Biochemist: The target is the Bacillaceae response regulator Spo0F, stage 0 sporulation protein F: MNKGEIYVVDDEAGIRLLLSEIIGQEGFELKTFERPDIALNEALDNPPKLIFLDYLMESIRGDQFIKQLKEAHVDVPVVLMSGMASQELKETLNELDICHILEKPFSVSDVKRIINGVIGVNESGV

The starting design is a 79-residue minibinder: PLSEEEKEEAIRELKELLDKAQENFQFFMELLERYLKEAEQGENSEEGLIKIRIQINLAQFWHYRYKQKMIDTIRKLLQ

Here is the predicted structure of the unmutated complex.
């Protein structure tokens, strides 16, 4: 019995480890990926409750990742992580209806707030 | 030249950056303490030391990123 699984897709080991610690403190199972193509295939087969996704990765950009989820009708909220929050990024993302943008460096409170806002509301009902 | 409203906004941005940097530092120190305990207790002592090294590298990188963001905000105030 678990609260569900959250994916973290980032090619930096420090980010994967940091988010693993934060997400684990919230009681969720975690799967980390350094390659977005592998993470996408896993999400299509076993949709998680939430995906934290680095925007700039070599094989698949974050906007393409989200487009492929939508094309497959996989309705999973995505948090895009970016080192640069720019107008260009916001304009590109308006078409994709993404849940949140998480600017790097981010705080522990930012991550916990996003998780609770997207997932954790259902658990407070009892 | 910045308006009074723009100056107030830039000062709020600096305060937010300082608060976030302090929160991350405290969490980072807690992680390092846990990893050090894991390295002392277990058959996985090498894994704990690797986690410490990884987190120190991230903390150093994020320190520079917070500093750079603060410098950029200060430049807005000095225009």
């Amino acid at each position: 019995m678990n609260k569900g699984e959250i994916y973290v897709v980032d090619d930096e080991a420090g980010i994967r480890l940091l988010l693993s610690e934060i997400i684990g403190q919230e009681g969720f199972e975690l799967k980390t990926f350094e390659r977005p193509d592998i993470a996408l295939n896993e999400a299509l087969d076993n949709p998680p409750k939430l995906i934290f996704l680095d925007y700039l990765m070599e094989s698949i950009r974050g906007d393409q990742f989200i487009k492929q989820l939508k094309e497959a009708h996989v309705d999973v909220p995505v948090v895009l992580m970016s080192g640069m929050a720019s107008q260009e990024l916001k304009e590109t993302l308006n078409e994709l209806d993404i849940c949140h943008i998480l600017e790097k460096p981010f705080s522990v409170s930012d991550v916990k707030r996003i998780i609770n806002g997207v997932i954790g509301v259902n658990e407070s009902g009892v | 030249p910045l308006s009074e409203e723009e100056k107030e906004e830039a000062i709020r941005e600096l305060k937010e950056l300082l608060d976030k940097a302090q929160e991350n530092f405290q969490f980072f120190m807690e992680l390092l303490e846990r990893y050090l305990k894991e390295a002392e207790q277990g058959e996985n002592s090498e894994e704990g030391l690797i986690k410490i090294r990884i987190q120190i590298n991230l903390a150093q990188f994020w320190h520079y990123r917070y500093k750079q963001k603060m410098i950029d905000t200060i430049r807005k105030l000095l225009q």

Where do they meet?

Structural biologist: Binder helices 1 and 2 cover the target helix carrying I15, L17, L18 and E21, and the neighbouring loop around P105 and F106. Target E103, S109 and D110 offer polar partners at the edges. Every structure and binding effect here comes from computation, not measurement.

Biochemist: The first round makes two replacements in the binder, I54V and Q55D. Both old residues touch target L17; I54 also meets A13, and Q55 hydrogen-bonds to the G14 backbone.

Structural biologist: The pair is predicted to be strongly deleterious, with no reliable pose. Shorter side chains may cover L17 poorly, and aspartate brings charge to a nonpolar surface. The starting sequence remains the working design.

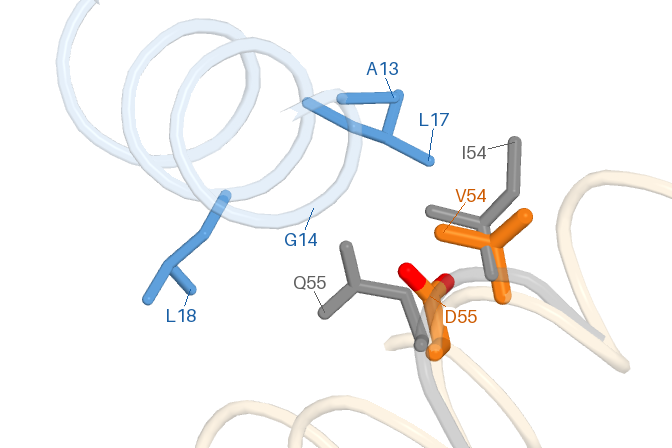
I54V and Q55D overlaid on the earlier pose near target A13, G14, L17 and L18, with old side chains gray, new ones orange and target residues blue. Here and below, any dashes link polar atoms that lie close in one sampled model; the text counts only contacts that most of the models share.

Biochemist: What about E23D, N24S and L58N? E23 hydrogen-bonds to target S109 and N24 to the F106 backbone, while L58 rests on G14, I15 and L18.

Structural biologist: Predicted binding is reduced, and the placement is uncertain. A polar asparagine on that hydrophobic patch is a plausible cause, though three things change at once.

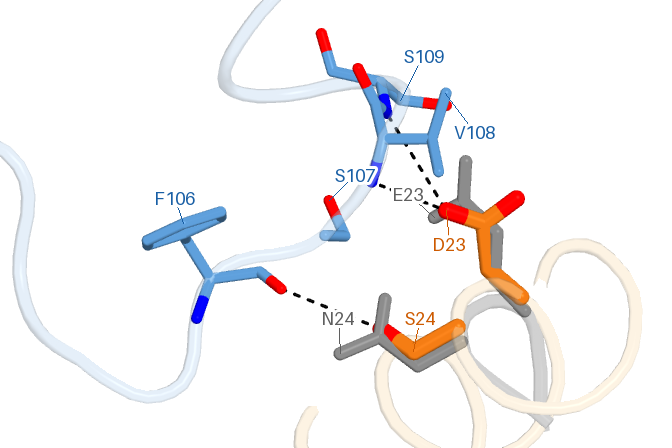
E23D and N24S beside target F106, S107, V108 and S109.

Biochemist: And I71L, where the isoleucine has no lasting contact with the target?

Structural biologist: It is predicted to be neutral and is not kept. Leucine makes no stable contact either.

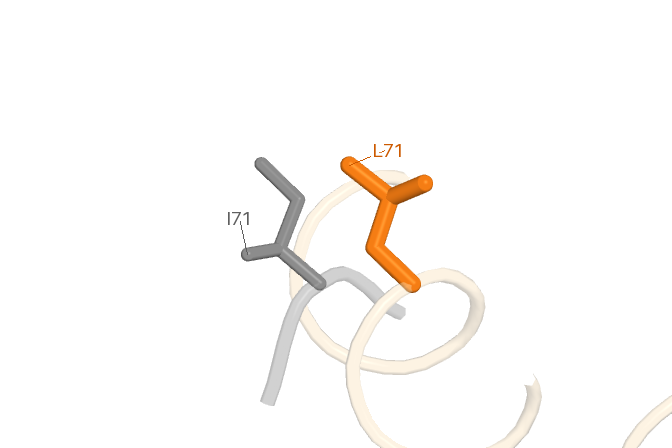
I71L, with no target residue close enough to draw.

Biochemist: Next come K20A, E23D and L31A. K20 touches target S107 and forms a salt bridge with D110, E23 bonds to S109, and L31 leans on E21.

Structural biologist: This comes out behind in the prediction, without a dependable pose. The alanines probably give up both the charge pair and some packing.

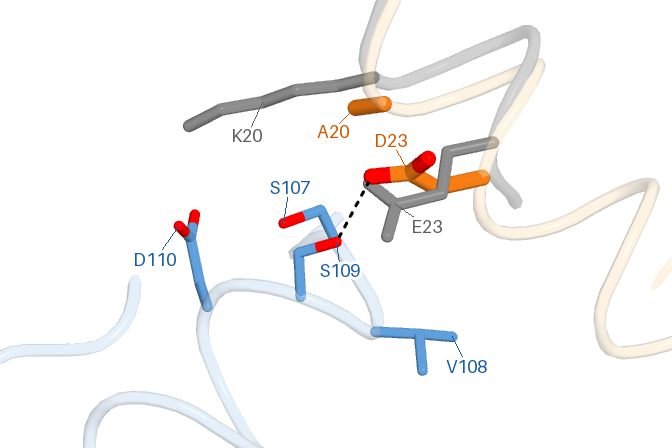
E23D and K20A near target S107, V108, S109 and D110.

Biochemist: Suppose E23D and N24S, at the positions bonding to target S109 and F106, go with W62F. The tryptophan lies on I15, L18, P105 and F106.

Structural biologist: That is predicted to improve binding, and it becomes the working design. D23 bonds to S109 and to the backbone of both V108 and S109, as suits a carboxylate near the start of a helix. S24 only grazes F106, whose backbone now bonds to binder Y66, and F62 keeps the tryptophan's partners. No replacement can take sole credit, but L58N now looks the likelier liability in round two.

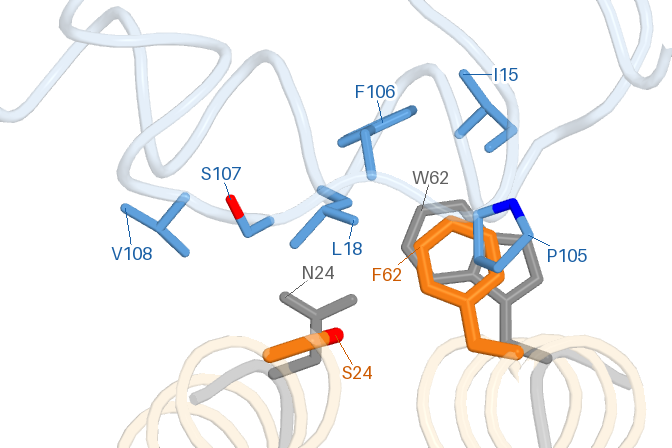
W62F and N24S with target I15, L18, P105 and F106.

Biochemist: How does R65L fare? The arginine lies against target P105 and hydrogen-bonds to the G83 backbone.

Structural biologist: It is predicted to be highly damaging, and no convincing complex emerges. Leucine has neither arginine's reach nor its polar tip, and either could matter.

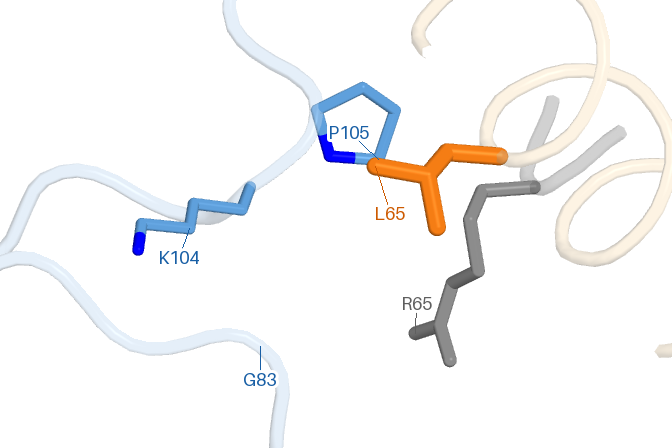
R65L beside target G83, K104 and P105.

Biochemist: Take F28L, L58E and K69M. F28 touches target L18, L58 covers G14, I15 and L18, and K69 meets P105 and pairs with E103.

Structural biologist: Predicted binding is sharply reduced, with the pose unresolved. Burying a glutamate would be costly, and methionine cannot form the salt bridge, so several causes are possible.

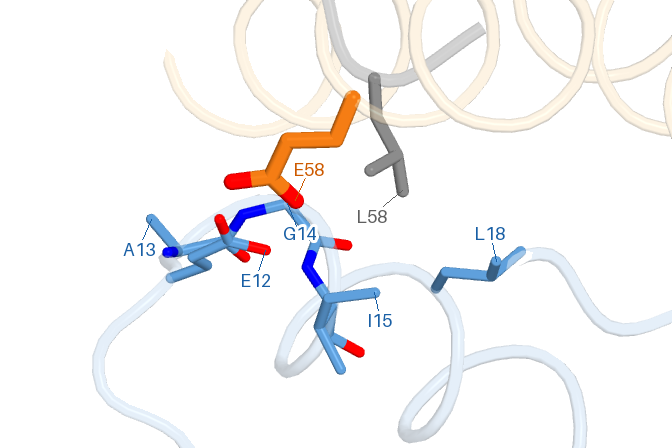
L58E overlaid on the earlier pose near target G14, I15 and L18.

Biochemist: What of F27V? That ring sits among target L18, E21, I22, Q25 and V108.

Structural biologist: It comes out far behind in the prediction and has no trustworthy pose. Valine is probably too small to fill that space.

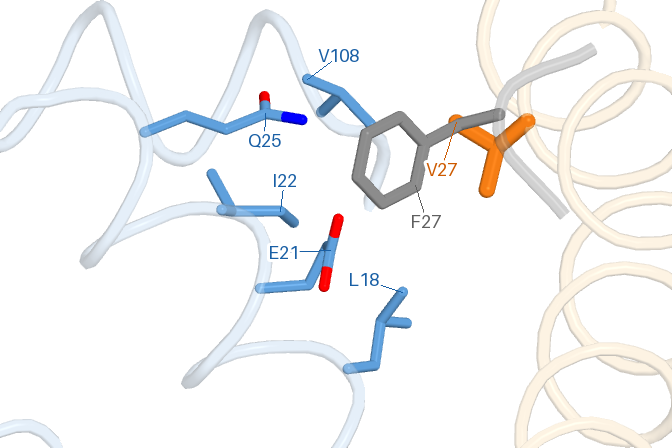
F27V among target L18, E21, I22, Q25 and V108.

Biochemist: Then F28W with R65H, replacing the ring against target L18 and the arginine that reaches G83 and P105?

Structural biologist: Together they are predicted to impair binding severely, leaving the arrangement unclear. Tryptophan may crowd L18, and histidine may fall short of G83.

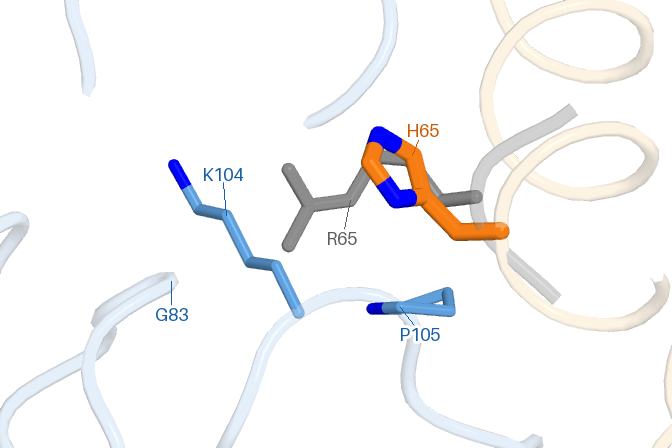
R65H near target G83, K104 and P105.

Biochemist: Consider D23N and L58Q. D23 bonds to target V108 and S109, and L58 lies over G14, I15 and L18.

Structural biologist: The combination is predicted to be very deleterious, and the binder finds no clear position. Asparagine lacks the charge that likely suits those backbone amides, while glutamine puts a polar group against hydrophobic residues.

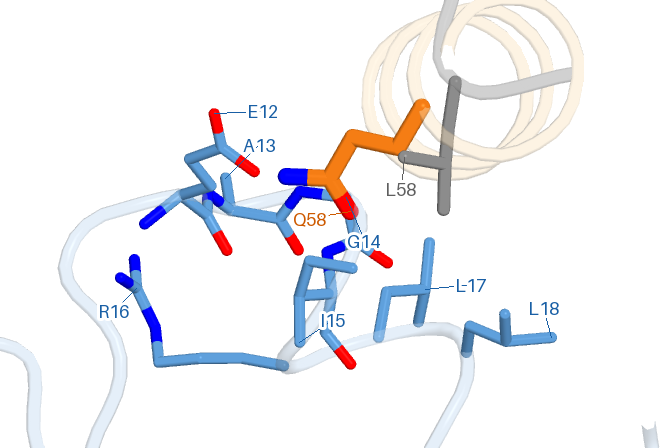
L58Q overlaid on the earlier pose beside target G14, I15 and L18.

Biochemist: And Q55W, R65V and K69R? Q55 contacts target G14 and L17, R65 contacts G83 and P105, and K69 contacts E103 and P105.

Structural biologist: Predicted binding is greatly reduced. W55 packs against L17 and L18, and R69 keeps the E103 salt bridge while bonding to the G83 and K104 backbones. V65 touches only P105. Binder S24 gains a bond to F106, but F62 and Y66 lose their hold on it. Removing R65 may be enough to explain the drop, given R65L.

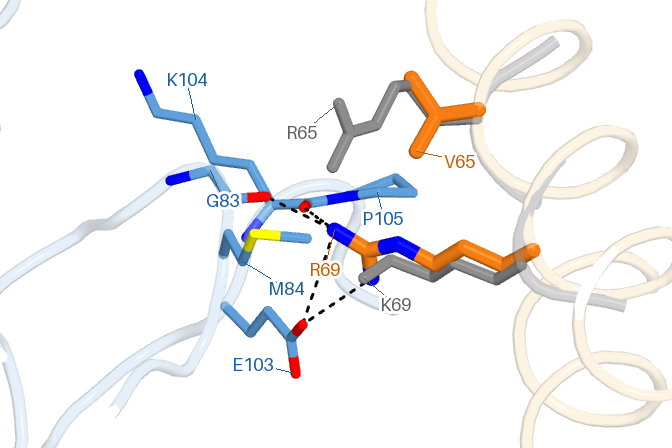
K69R and R65V with target G83, E103, K104 and P105.

Biochemist: Now F61K and Y66F. F61 has no consistent target partner, while Y66 rests on P105 and bonds to the F106 backbone.

Structural biologist: The pair is predicted to be beneficial, and both enter the working design. K61 forms a salt bridge with target E12, and F66 stays on P105 without the hydrogen bond. The added charge pair may drive the gain, but neither replacement is seen alone.

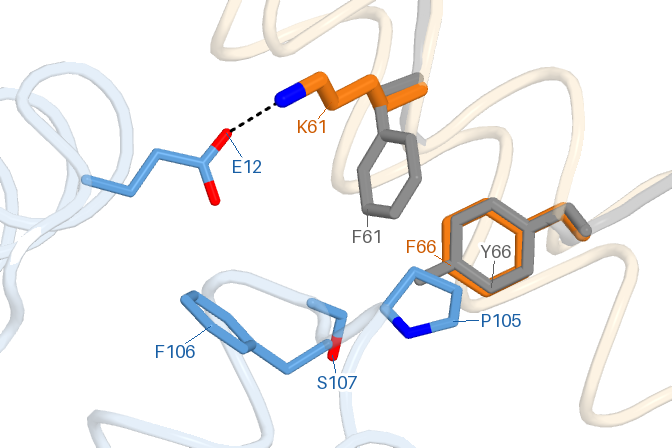
Y66F and F61K near target E12, P105 and F106.

Biochemist: What happens with L31I and F66A, where the old residues touch target E21 and P105 respectively?

Structural biologist: The variant comes out well behind in the prediction. I31 still meets E21, but A66 scarcely reaches P105. Aromatic rings stack well on proline, so losing this one is the likelier cause.

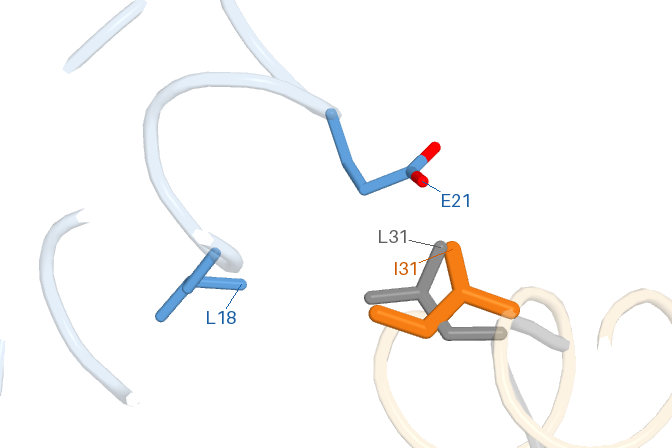
L31I beside target L18 and E21.

Biochemist: Next are R34K, Y35N and F66W. R34 forms a salt bridge with target E21, Y35 bonds to E21 and touches L17, and F66 covers P105.

Structural biologist: They are predicted to be heavily damaging, with no credible pose. The shorter residues may loosen the grip on E21, or tryptophan may be too bulky beside P105.

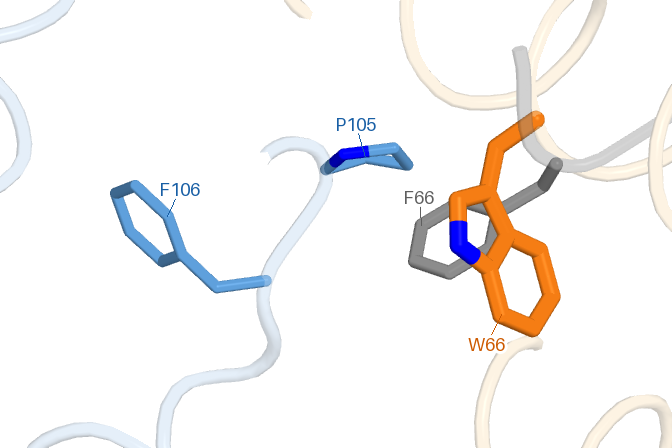
F66W overlaid on the earlier pose near target P105 and F106.

Biochemist: And Y35A with R65E? Y35 engages target L17 and E21, while R65 in this model just lies against P105.

Structural biologist: This is predicted to impair binding. A35 loses steady contact, E65 still touches P105, and binder Q55 loses its bond to G14. The missing tyrosine probably contributes. The contacts don't explain why the drop is milder than with R65L.

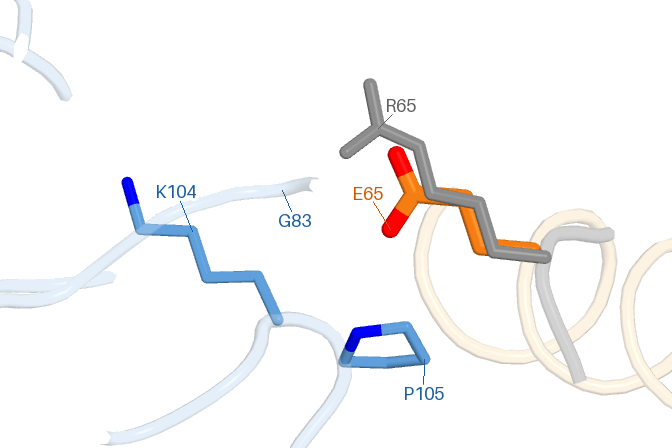
R65E near target G83, K104 and P105.

Biochemist: How about S24F, F27M and F62I? S24 brushes target F106 and S107, F27 fills the space between L18, I22 and V108, and F62 spans I15, L18, P105 and F106.

Structural biologist: Predicted binding is drastically reduced, and the pose is indeterminate. Two broadly packed rings disappear, and a new one arrives where there may be little room.

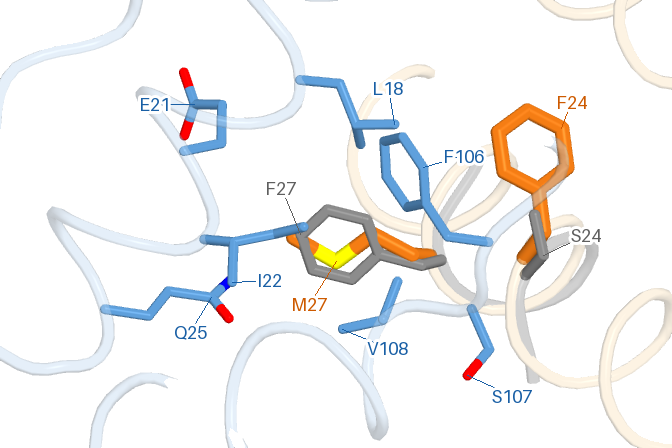
F27M and S24F with target L18, I22, F106 and V108.

Biochemist: Take I54N and L58Q. I54 sits on target A13 and L17, and L58 on G14, I15 and L18.

Structural biologist: These are predicted to be severely deleterious, with no settled placement. Both put amides on a largely nonpolar helix face, which probably cannot repay the cost of shedding their water.

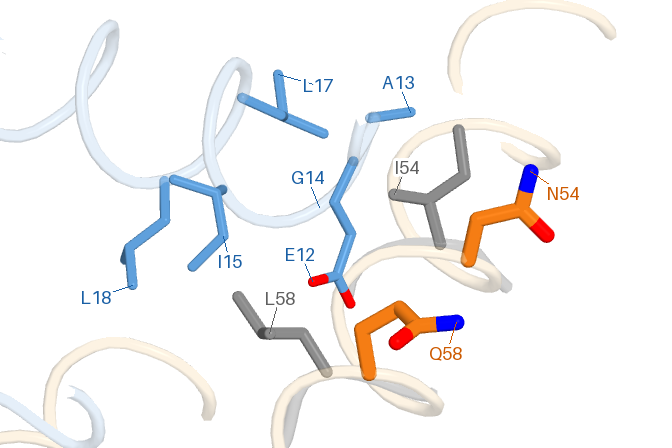
L58Q and I54N overlaid on the earlier pose near target A13, G14, I15, L17 and L18.

Biochemist: What does Q55M do? The glutamine touches target L17 and bonds to the G14 backbone.

Structural biologist: It is predicted to be advantageous and joins the working design. Methionine gives up the hydrogen bond but packs against both L17 and L18, suggesting that flexible hydrophobic packing is worth more here. Tryptophan reaches the same leucines, but its accompanying replacements obscure its effect.

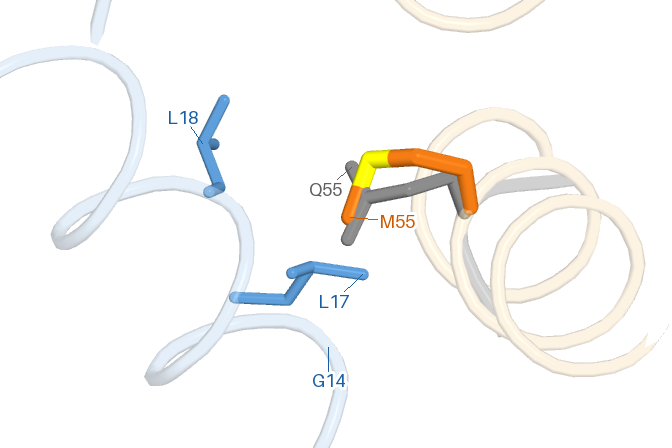
Q55M beside target G14, L17 and L18.

Biochemist: And F27Y, at the ring surrounded by target L18, E21, I22, Q25 and V108?

Structural biologist: Predicted binding is essentially unchanged, so F27 stays. Tyrosine keeps the packing and adds hydrogen bonds to Q25 and the I22 backbone, which may only offset the cost of desolvating its hydroxyl.

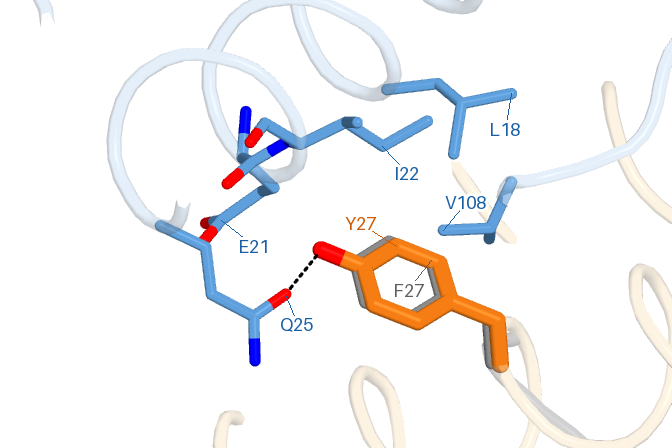
F27Y among target L18, E21, I22, Q25 and V108.

Biochemist: Which design is best overall?

Structural biologist: The one carrying E23D, N24S, Q55M, F61K, W62F and Y66F. It comes out far ahead of the start in the prediction, with a confidently modelled interface: PLSEEEKEEAIRELKELLDKAQDSFQFFMELLERYLKEAEQGENSEEGLIKIRIMINLAQKFHYRFKQKMIDTIRKLLQ

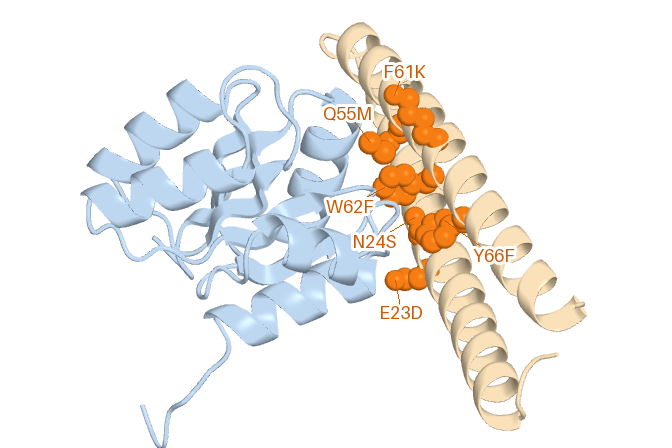
The whole final complex, with the target pale blue, the binder pale orange and side chains that differ from the start as orange spheres.

Biochemist: So what does this target want from a binder?

Structural biologist: The predictions favor a hydrophobic centre: an aromatic ring at binder position 27 against target L18, I22 and V108, nonpolar I54, M55 and L58 along the helix face from A13 to L18, and the rings of F62 and F66 on P105. Around it they favor arginine at 65, by target G83 and P105, and D23 at the V108 and S109 backbone. The target's acidic residues are met by complementary binder side chains: K20 for D110, R34 and Y35 for E21, K61 for E12, and K69 for E103.

The predictions disfavor shrinking the rings at 27 or 66, placing polar residues at 54 or 58, and replacing R65. Extra hydrogen bonds alone need not help. Single replacements support the preferences at 27, 55 and 65; the rest are inferred from combined changes and are less certain.